Q: A phenylalanine on a helix marks this site on the target, a PRC-barrel domain-containing protein from Gammaproteobacteria.

The target sequence is: MQHNEKWRLQDLLGKAILNNRHQLLGHIVDVEIVPDDGRINFVELQIDDAKPARSVFVPWTQISVDIAGSKLTAPFGLRFLRSISQPRD

The starting nanobody, numbered sequentially rather than by antibody convention, is: QVQLVESGGGSVQAGGSLRLSCAASGSTSSIKVLGWFRQAPGKEREGVAALFKDVGYTYYANSVKGRFTVSLDNAKNTVYLQMNSLKPEDTALYYCAAQVDKGTDFGDDDDEDYWGQGTQVTVSA

Backbone model:
């Protein structure tokens, strides 16, 4: 059968991304979609509540979805993620 | 399984340049991410730059952006860090690190990242 695992954009925005140690990395605040085939290229992950908040662009290929499709993980340590983060515009 | 050996560290005056090398050996085809970290005395280890091999995507710490460039020579399994416009605050022990599978977290602590022994960079005023 068809795989009925479908996400609407509103379901993806706001989702938490964790690392492999179950630490919260942040939440998805935007996505970059390639129009030709509709694939997600990047997500913008907001990592704090500063003003302006800081974010990191993460290639979709670095994000793993658990078996139930309810958890997103990316393989980043917290200090590394913070080091590469930038203020959102 | 993967060994990383850094070289190219040294002493330089502010404004100078150095190029660090990290030669990878062993199961190098399994490497997903190669990156550079540094630790100054009395400070936590911090990320400097990383290259994600699958997508060719690079990250830089804001403190080095525009001054440092990471690159990969696949034929030699060697990642480089070109450091230009060096400042005294860049003084640190620089480590190469590799991530082999997505089940580990790059850059902090984990059993599956590989680390080199480090190469010292000293930048005098």
């Amino acid at each position: 059968m068809q795989h009925n695992e479908k996400w609407r954009l509103q379901d993806l925005l706001g989702k938490a991304i964790l690392n492999n140690r179950h630490q919260l990395l942040g939440h998805i605040v935007d996505v970059e979609i390639v129009p030709d085939d509709g694939r997600i290229n990047f997500v913008e992950l907001q990592i704090d509540d500063a003003k302006p908040a800081r974010s990191v662009f993460v290639p979709w290929t670095q994000i793993s979805v658990d078996i139930a499709g309810s958890k997103l993980t990316a393989p980043f340590g917290l200090r590394f993620l913070r080091s590469i983060s930038q203020p959102r515009d | 399984q993967v060994q990383l050996v850094e070289s190219g560290g040294g002493s330089v005056q502010a404004g100078g340049s150095l190029r660090l090398s990290c030669a990878a050996s062993g199961s190098t085809s399994s490497i997903k991410v190669l990156g550079w970290f540094r630790q100054a005395p009395g400070k936590e280890r911090e990320g400097v730059a990383a290259l994600f091999k699958d997508v060719g995507y690079t990250y830089y710490a804001n403190s080095v952006k525009g001054r440092f460039t990471v690159s990969l020579d696949n034929a030699k399994n060697t990642v480089y860090l070109q450091m230009n416009s060096l400042k005294p605050e860049d003084t640190a022990l620089y480590y190469c690190a590799a991530q082999v599978d997505k089940g580990t977290d790059f850059g902090d602590d984990d059993d599956e990242d590989y680390w080199g022994q480090g190469t010292q960079v000293t930048v005098s005023a």

How do they meet?

A: That residue, target Phe80, lies against binder Phe37, Ala50 and Phe106. The binder's CDR2 loop covers target Phe42, Pro59 and Gln62, while CDR3 follows target Asn19 to Arg21 and Pro75 to Gly77. All structures and binding effects here are predictions, not laboratory measurements. Each design modifies the reference, the best so far.

Q: What do Tyr57→Trp and Phe106→Ile do to the binder?

A: The modelled interface deteriorates. In the reference, Tyr57 rests against target Phe42, and Phe106 hydrogen-bonds backbone to backbone with target Pro75 and Gly77. The variant cannot be placed reliably, so its contacts are unknown.

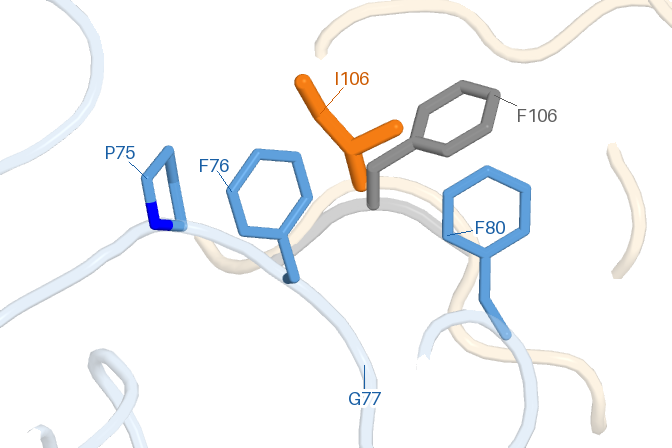
Phe106→Ile is shown near target Pro75, Phe76, Gly77 and Phe80, with the old side chain gray, the new orange and target residues blue. Each close-up shows one of several predicted models, with close polar atoms joined by dashes; the description keeps to bonds found in a majority of the models.

Q: And Phe106→Ile with Asp111→Ser?

A: Binding is far less likely, by the model. Asp111 only grazes target Arg21 beforehand, whereas Phe106 is well engaged, but without a dependable structure the cause stays open.

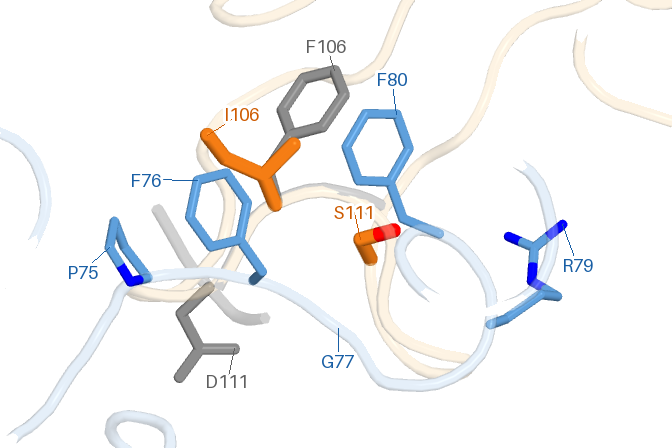
Phe106→Ile and Asp111→Ser appear with target Pro75, Gly77, Arg79 and Phe80.

Q: What about Gly103→Ala with Phe106→Glu?

A: The modelled interface deteriorates sharply, and no trustworthy arrangement emerges. Gly103 originally just brushes target Asn20. A charge beside target Phe80 is plausibly costly, though alanine could also restrict the loop.

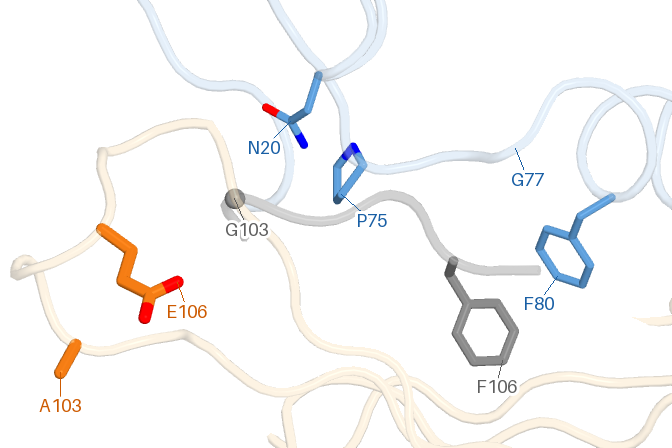
Phe106→Glu and Gly103→Ala are overlaid on the earlier pose, beside target Asn20, Pro75, Gly77 and Phe80.

Q: How do Tyr57→Phe and Thr104→Val fare?

A: The modelled interface improves greatly, and this design becomes the reference. Without its hydroxyl, the ring at 57 keeps target Phe42 and adds Pro59. Val104 gives up threonine's backbone hydrogen bond to target Asn20, only skimming it and Pro75. Binder Val55 and Tyr59 gain target Gln62, while Tyr59 loses its bond to the backbone of target Phe57, and binder Lys102 its bonds to target Asn20 and Thr61. Better nonpolar packing may outweigh those losses, but neither substitution earns sole credit.

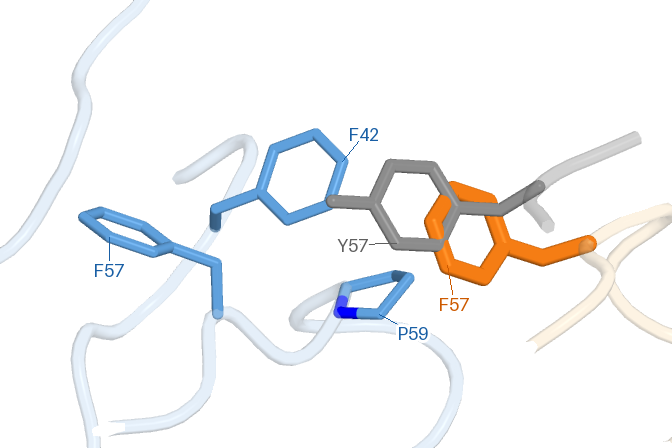
Binder Tyr57→Phe is shown with target Phe42, Phe57 and Pro59.

Q: What follows from Gly103→Leu and Phe106→Ile?

A: The design is much less likely to bind, by the model. Both positions keep their partners, so local contacts explain little. Farther off, binder Phe57 loses target Pro59 and binder Val55 loses target Gln62, suggesting a shifted fit.

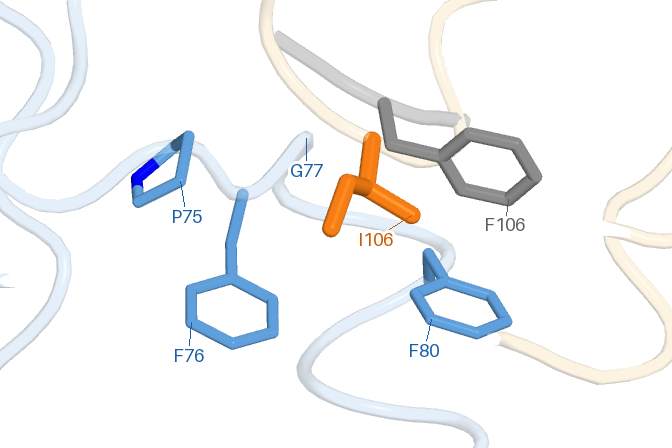
Phe106→Ile appears beside target Pro75, Phe76, Gly77 and Phe80.

Q: And Asp105→Leu with Asp108→Glu?

A: The modelled interface deteriorates badly. Asp105 hydrogen-bonds to target Asn20 and the backbone of Asn20 and Arg21. Leucine's side chain cannot, and its backbone bonds to target Pro75 and Gly77 instead. Position 108 also exchanges a salt bridge with target Arg21 for a faint touch on Arg79.

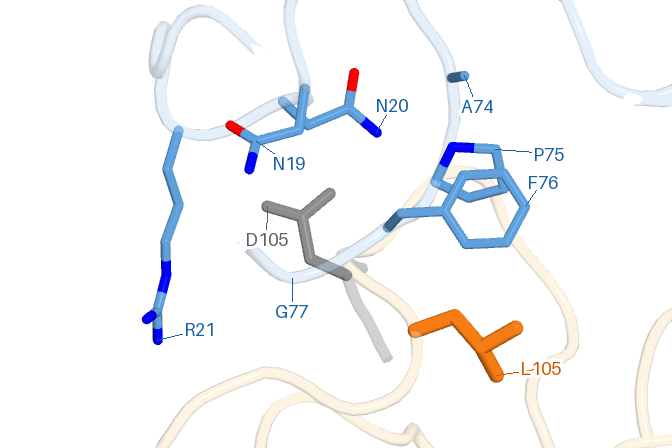
Asp105→Leu is drawn with target Asn19 to Arg21 and Ala74 to Gly77.

Q: Suppose Asp105→Leu comes with Phe106→Ile?

A: By the model, binding becomes far less likely. Leu105 still lies against target Asn19 and Phe76 but lacks aspartate's hydrogen bonds. Ile106 retains target Phe80 while losing the backbone bond to Pro75.

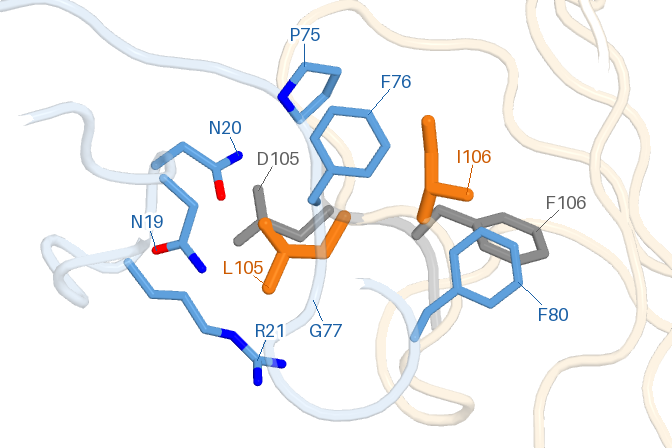
Asp105→Leu and Phe106→Ile appear among target Asn19 to Arg21, Pro75 to Gly77 and Phe80.

Q: What of Val104→Gly with Phe106→Ile?

A: The modelled interface deteriorates greatly. Gly104 restores the backbone bond to target Asn20, and Ile106 adds target Phe76 to its existing partners, yet binder Val55 and Tyr59 release target Gln62. A branched side chain may seat the binder differently from a flat ring.

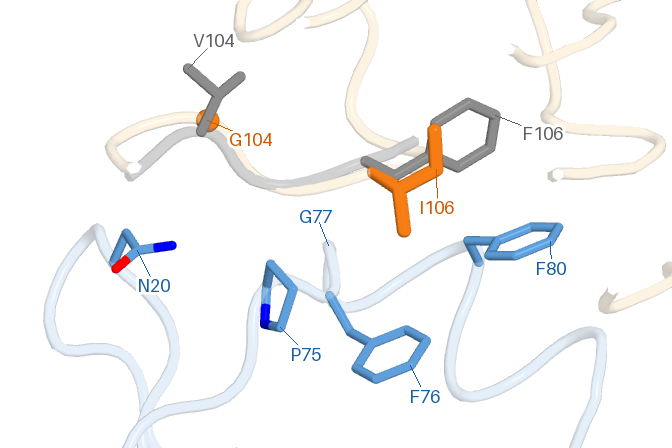
Phe106→Ile and Val104→Gly are shown with target Asn20, Pro75 to Gly77 and Phe80.

Q: How about Asp108→Val and Asp111→Glu?

A: This design is less likely to bind, by the model. Both aspartates form salt bridges with target Arg21. Valine offers only nonpolar contact there, and the longer glutamate finds no lasting partner despite keeping the charge.

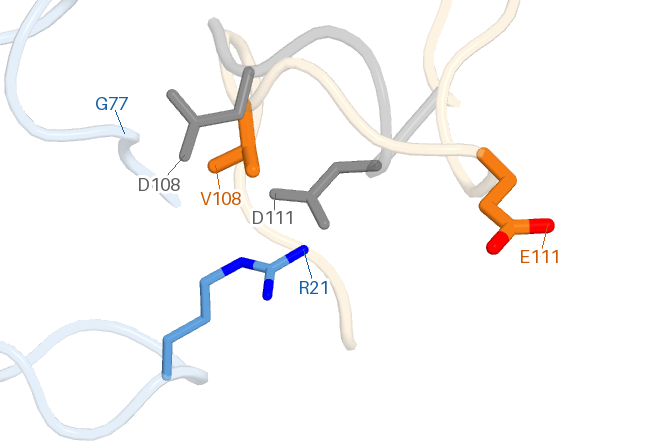
Asp108→Val and Asp111→Glu appear with target Arg21 and Gly77.

Q: What happens with Phe57→Trp and Gly107→Tyr?

A: The model makes binding much less likely. In the reference, Phe57 fits against target Phe42 and Pro59, and Gly107 skims target Arg79 and Phe80. Larger rings might crowd either spot, but the variant's placement is too uncertain to tell.

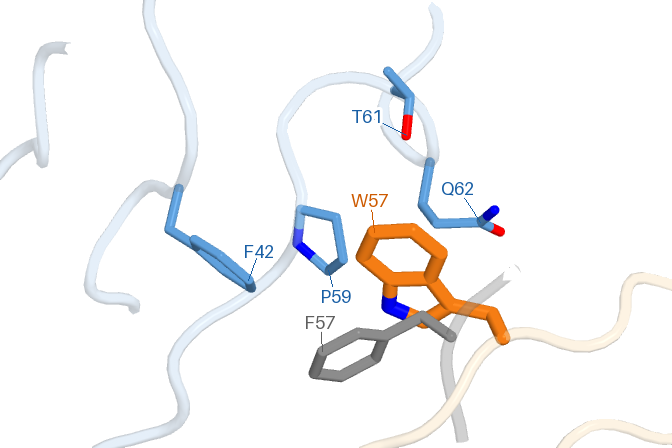
Phe57→Trp is drawn near target Phe42, Pro59, Thr61 and Gln62.

Q: And Ala50→Pro with Asp108→Asn?

A: The modelled interface deteriorates steeply. Pro50 keeps target Phe80 and adds Ile84, but neutral Asn108 forfeits the salt bridge to target Arg21, and binder Val55 and Tyr59 leave target Gln62. Lost charge or backbone strain from proline could contribute.

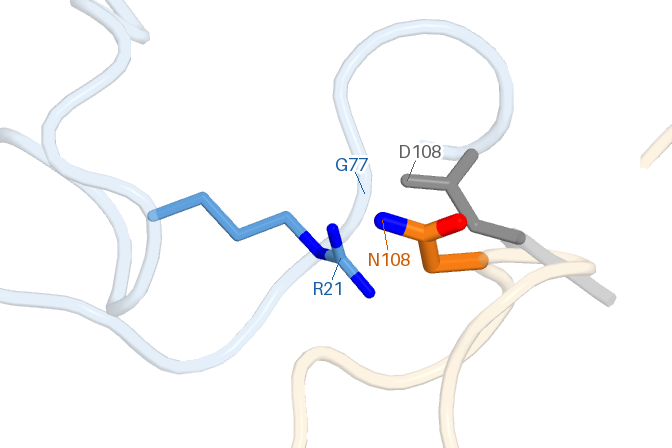
Asp108→Asn is shown beside target Arg21 and Gly77.

Q: What do Val104→Gly and Asp108→Glu give together?

A: A design more likely to bind, by the model, which becomes the reference. Gly104 replaces valine's glancing contacts with a backbone hydrogen bond to target Asn20, perhaps through added flexibility. Glu108 lies against target Arg21 and Gly77, although the Arg21 salt bridges from binder positions 108 and 110 disappear. Each substitution appears earlier in a poorer design, which casts suspicion on its companion there, Ile106 or Leu105.

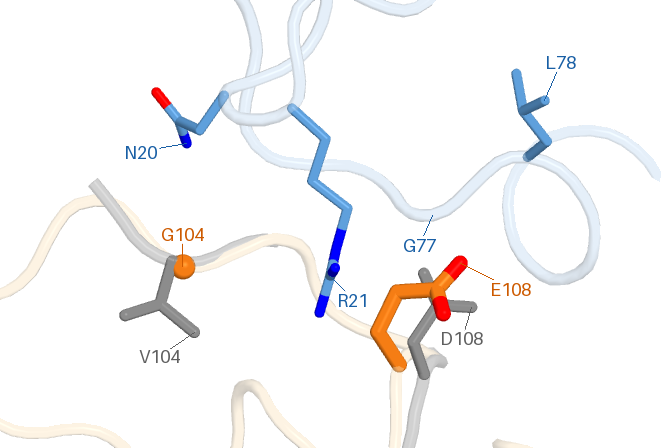
Asp108→Glu and Val104→Gly appear with target Asn20, Arg21, Gly77 and Leu78.

Q: How does Thr28→Ile with Asp105→Leu compare?

A: The modelled interface deteriorates severely. Position 28, in CDR1, has no stable target contact either way. Leu105 loses the hydrogen bonds to target Asn20 and Arg21, making it the likelier cause.

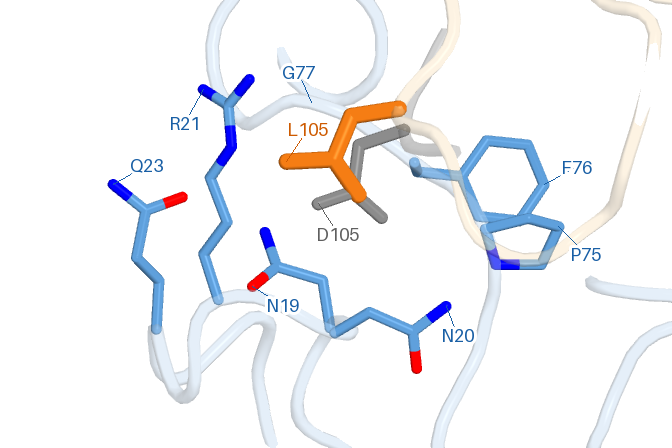
Asp105→Leu is shown among target Asn19 to Arg21, Gln23 and Pro75 to Gly77.

Q: And Phe52→Val with Asp105→Leu?

A: Binding is much less likely, by the model. Phe52 spans target Gln62, Pro75 and Phe76, whereas the smaller valine reaches only Gln62. Leu105 again offers packing without aspartate's hydrogen bonds.

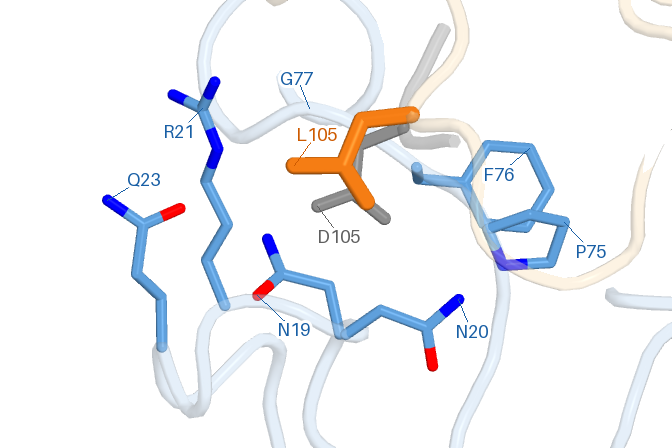
Asp105→Leu appears near target Asn19 to Arg21, Gln23 and Pro75 to Gly77.

Q: What do Asp105→Leu and Phe106→Ile do on this reference?

A: The modelled interface deteriorates heavily. Positions 104 and 105 lose their hydrogen bonds to the target's Asn20 loop, and 106 its backbone bond to target Gly77. Extra nonpolar contact around target Pro75 to Gly77 apparently cannot compensate.

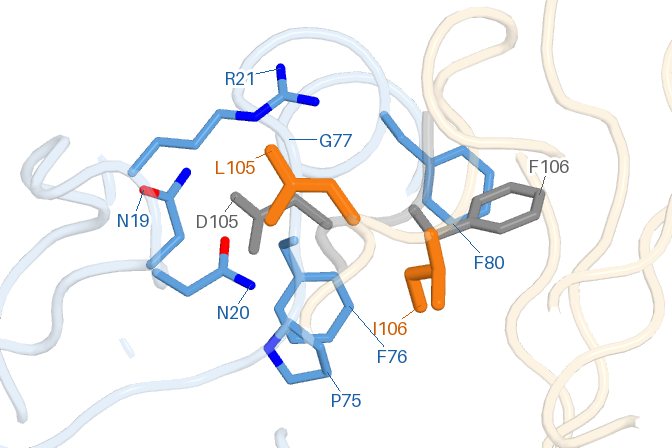
Asp105→Leu and Phe106→Ile are drawn with target Asn19 to Arg21, Pro75 to Gly77 and Phe80.

Q: What about Phe57→Ile with Phe106→Tyr?

A: The model rates it far less likely to bind. Ile57 keeps target Pro59 but loses Phe42. Tyr106 preserves the backbone bonds yet leaves target Phe80, possibly because its hydroxyl suits that nonpolar surface poorly.

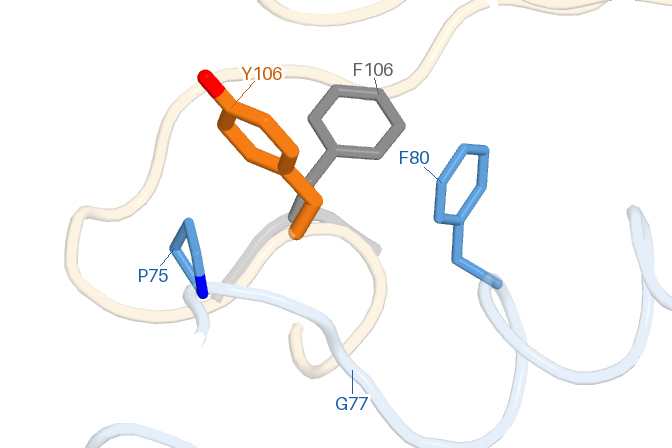
Phe106→Tyr is shown with target Pro75, Gly77 and Phe80.

Q: And Phe57→Thr with Phe106→Ile?

A: There is a large deterioration in the modelled interface. Ile106 keeps its position's contacts and adds target Phe76, and binder Asp110 regains its salt bridge with target Arg21. However, the short Thr57 misses target Phe42, and binder Val55 loses target Gln62.

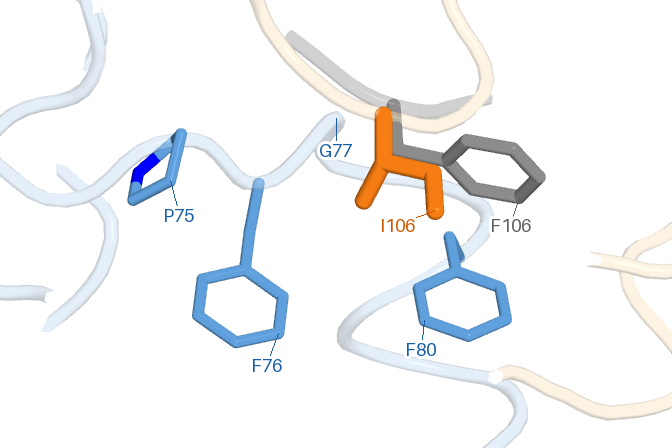
Phe106→Ile appears alongside target Pro75, Phe76, Gly77 and Phe80.

Q: How do Val55→Thr and Phe57→Val fare?

A: They leave the design far less likely to bind, by the model. The more polar Thr55 holds target Gln62 but drops Pro59, while Val57 holds target Pro59 but drops Phe42. Together they probably cover this hydrophobic patch too thinly.

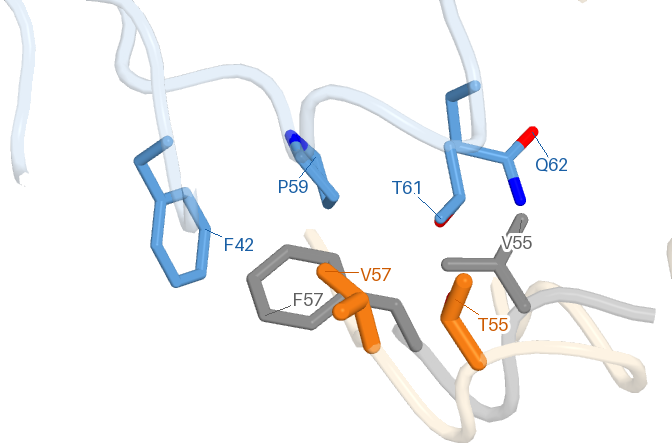
Val55→Thr and Phe57→Val are shown with target Phe42, Pro59, Thr61 and Gln62.

Q: Which design is best overall?

A: The one carrying Tyr57→Phe, Thr104→Gly and Asp108→Glu, which by the model is far more likely to bind than the start and has a confidently predicted interface.

Its sequence is: QVQLVESGGGSVQAGGSLRLSCAASGSTSSIKVLGWFRQAPGKEREGVAALFKDVGFTYYANSVKGRFTVSLDNAKNTVYLQMNSLKPEDTALYYCAAQVDKGGDFGEDDDEDYWGQGTQVTVSA

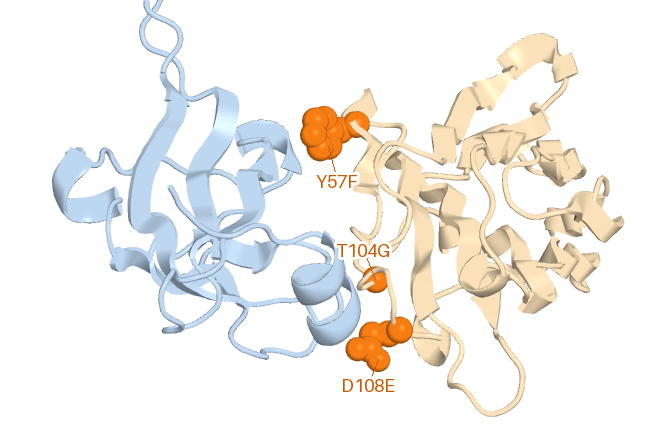
The final complex shows the target in pale blue and the binder in pale orange, with side chains that differ from the start as orange spheres.

Q: What does this target want from a binder?

A: The predictions favor hydrophobic packing beside a hydrogen-bonded loop. In CDR2, that means Phe57 across target Phe42 and Pro59, Val55 against target Pro59 and Gln62, and aromatic Phe52 and Tyr59 over target Gln62 and Phe76. In CDR3, they favor Gly104 and Asp105 bonding to the target's Asn20 loop, Phe106 meeting target Phe80 while its backbone pairs with Pro75 and Gly77, and acidic Glu108 and Asp111 near target Arg21.

They disfavor designs with leucine at binder position 105, isoleucine, glutamate or tyrosine at 106, tryptophan or smaller nonaromatic residues at 57, or a neutral residue at 108. Because every design changes two positions together, these individual preferences remain inferences.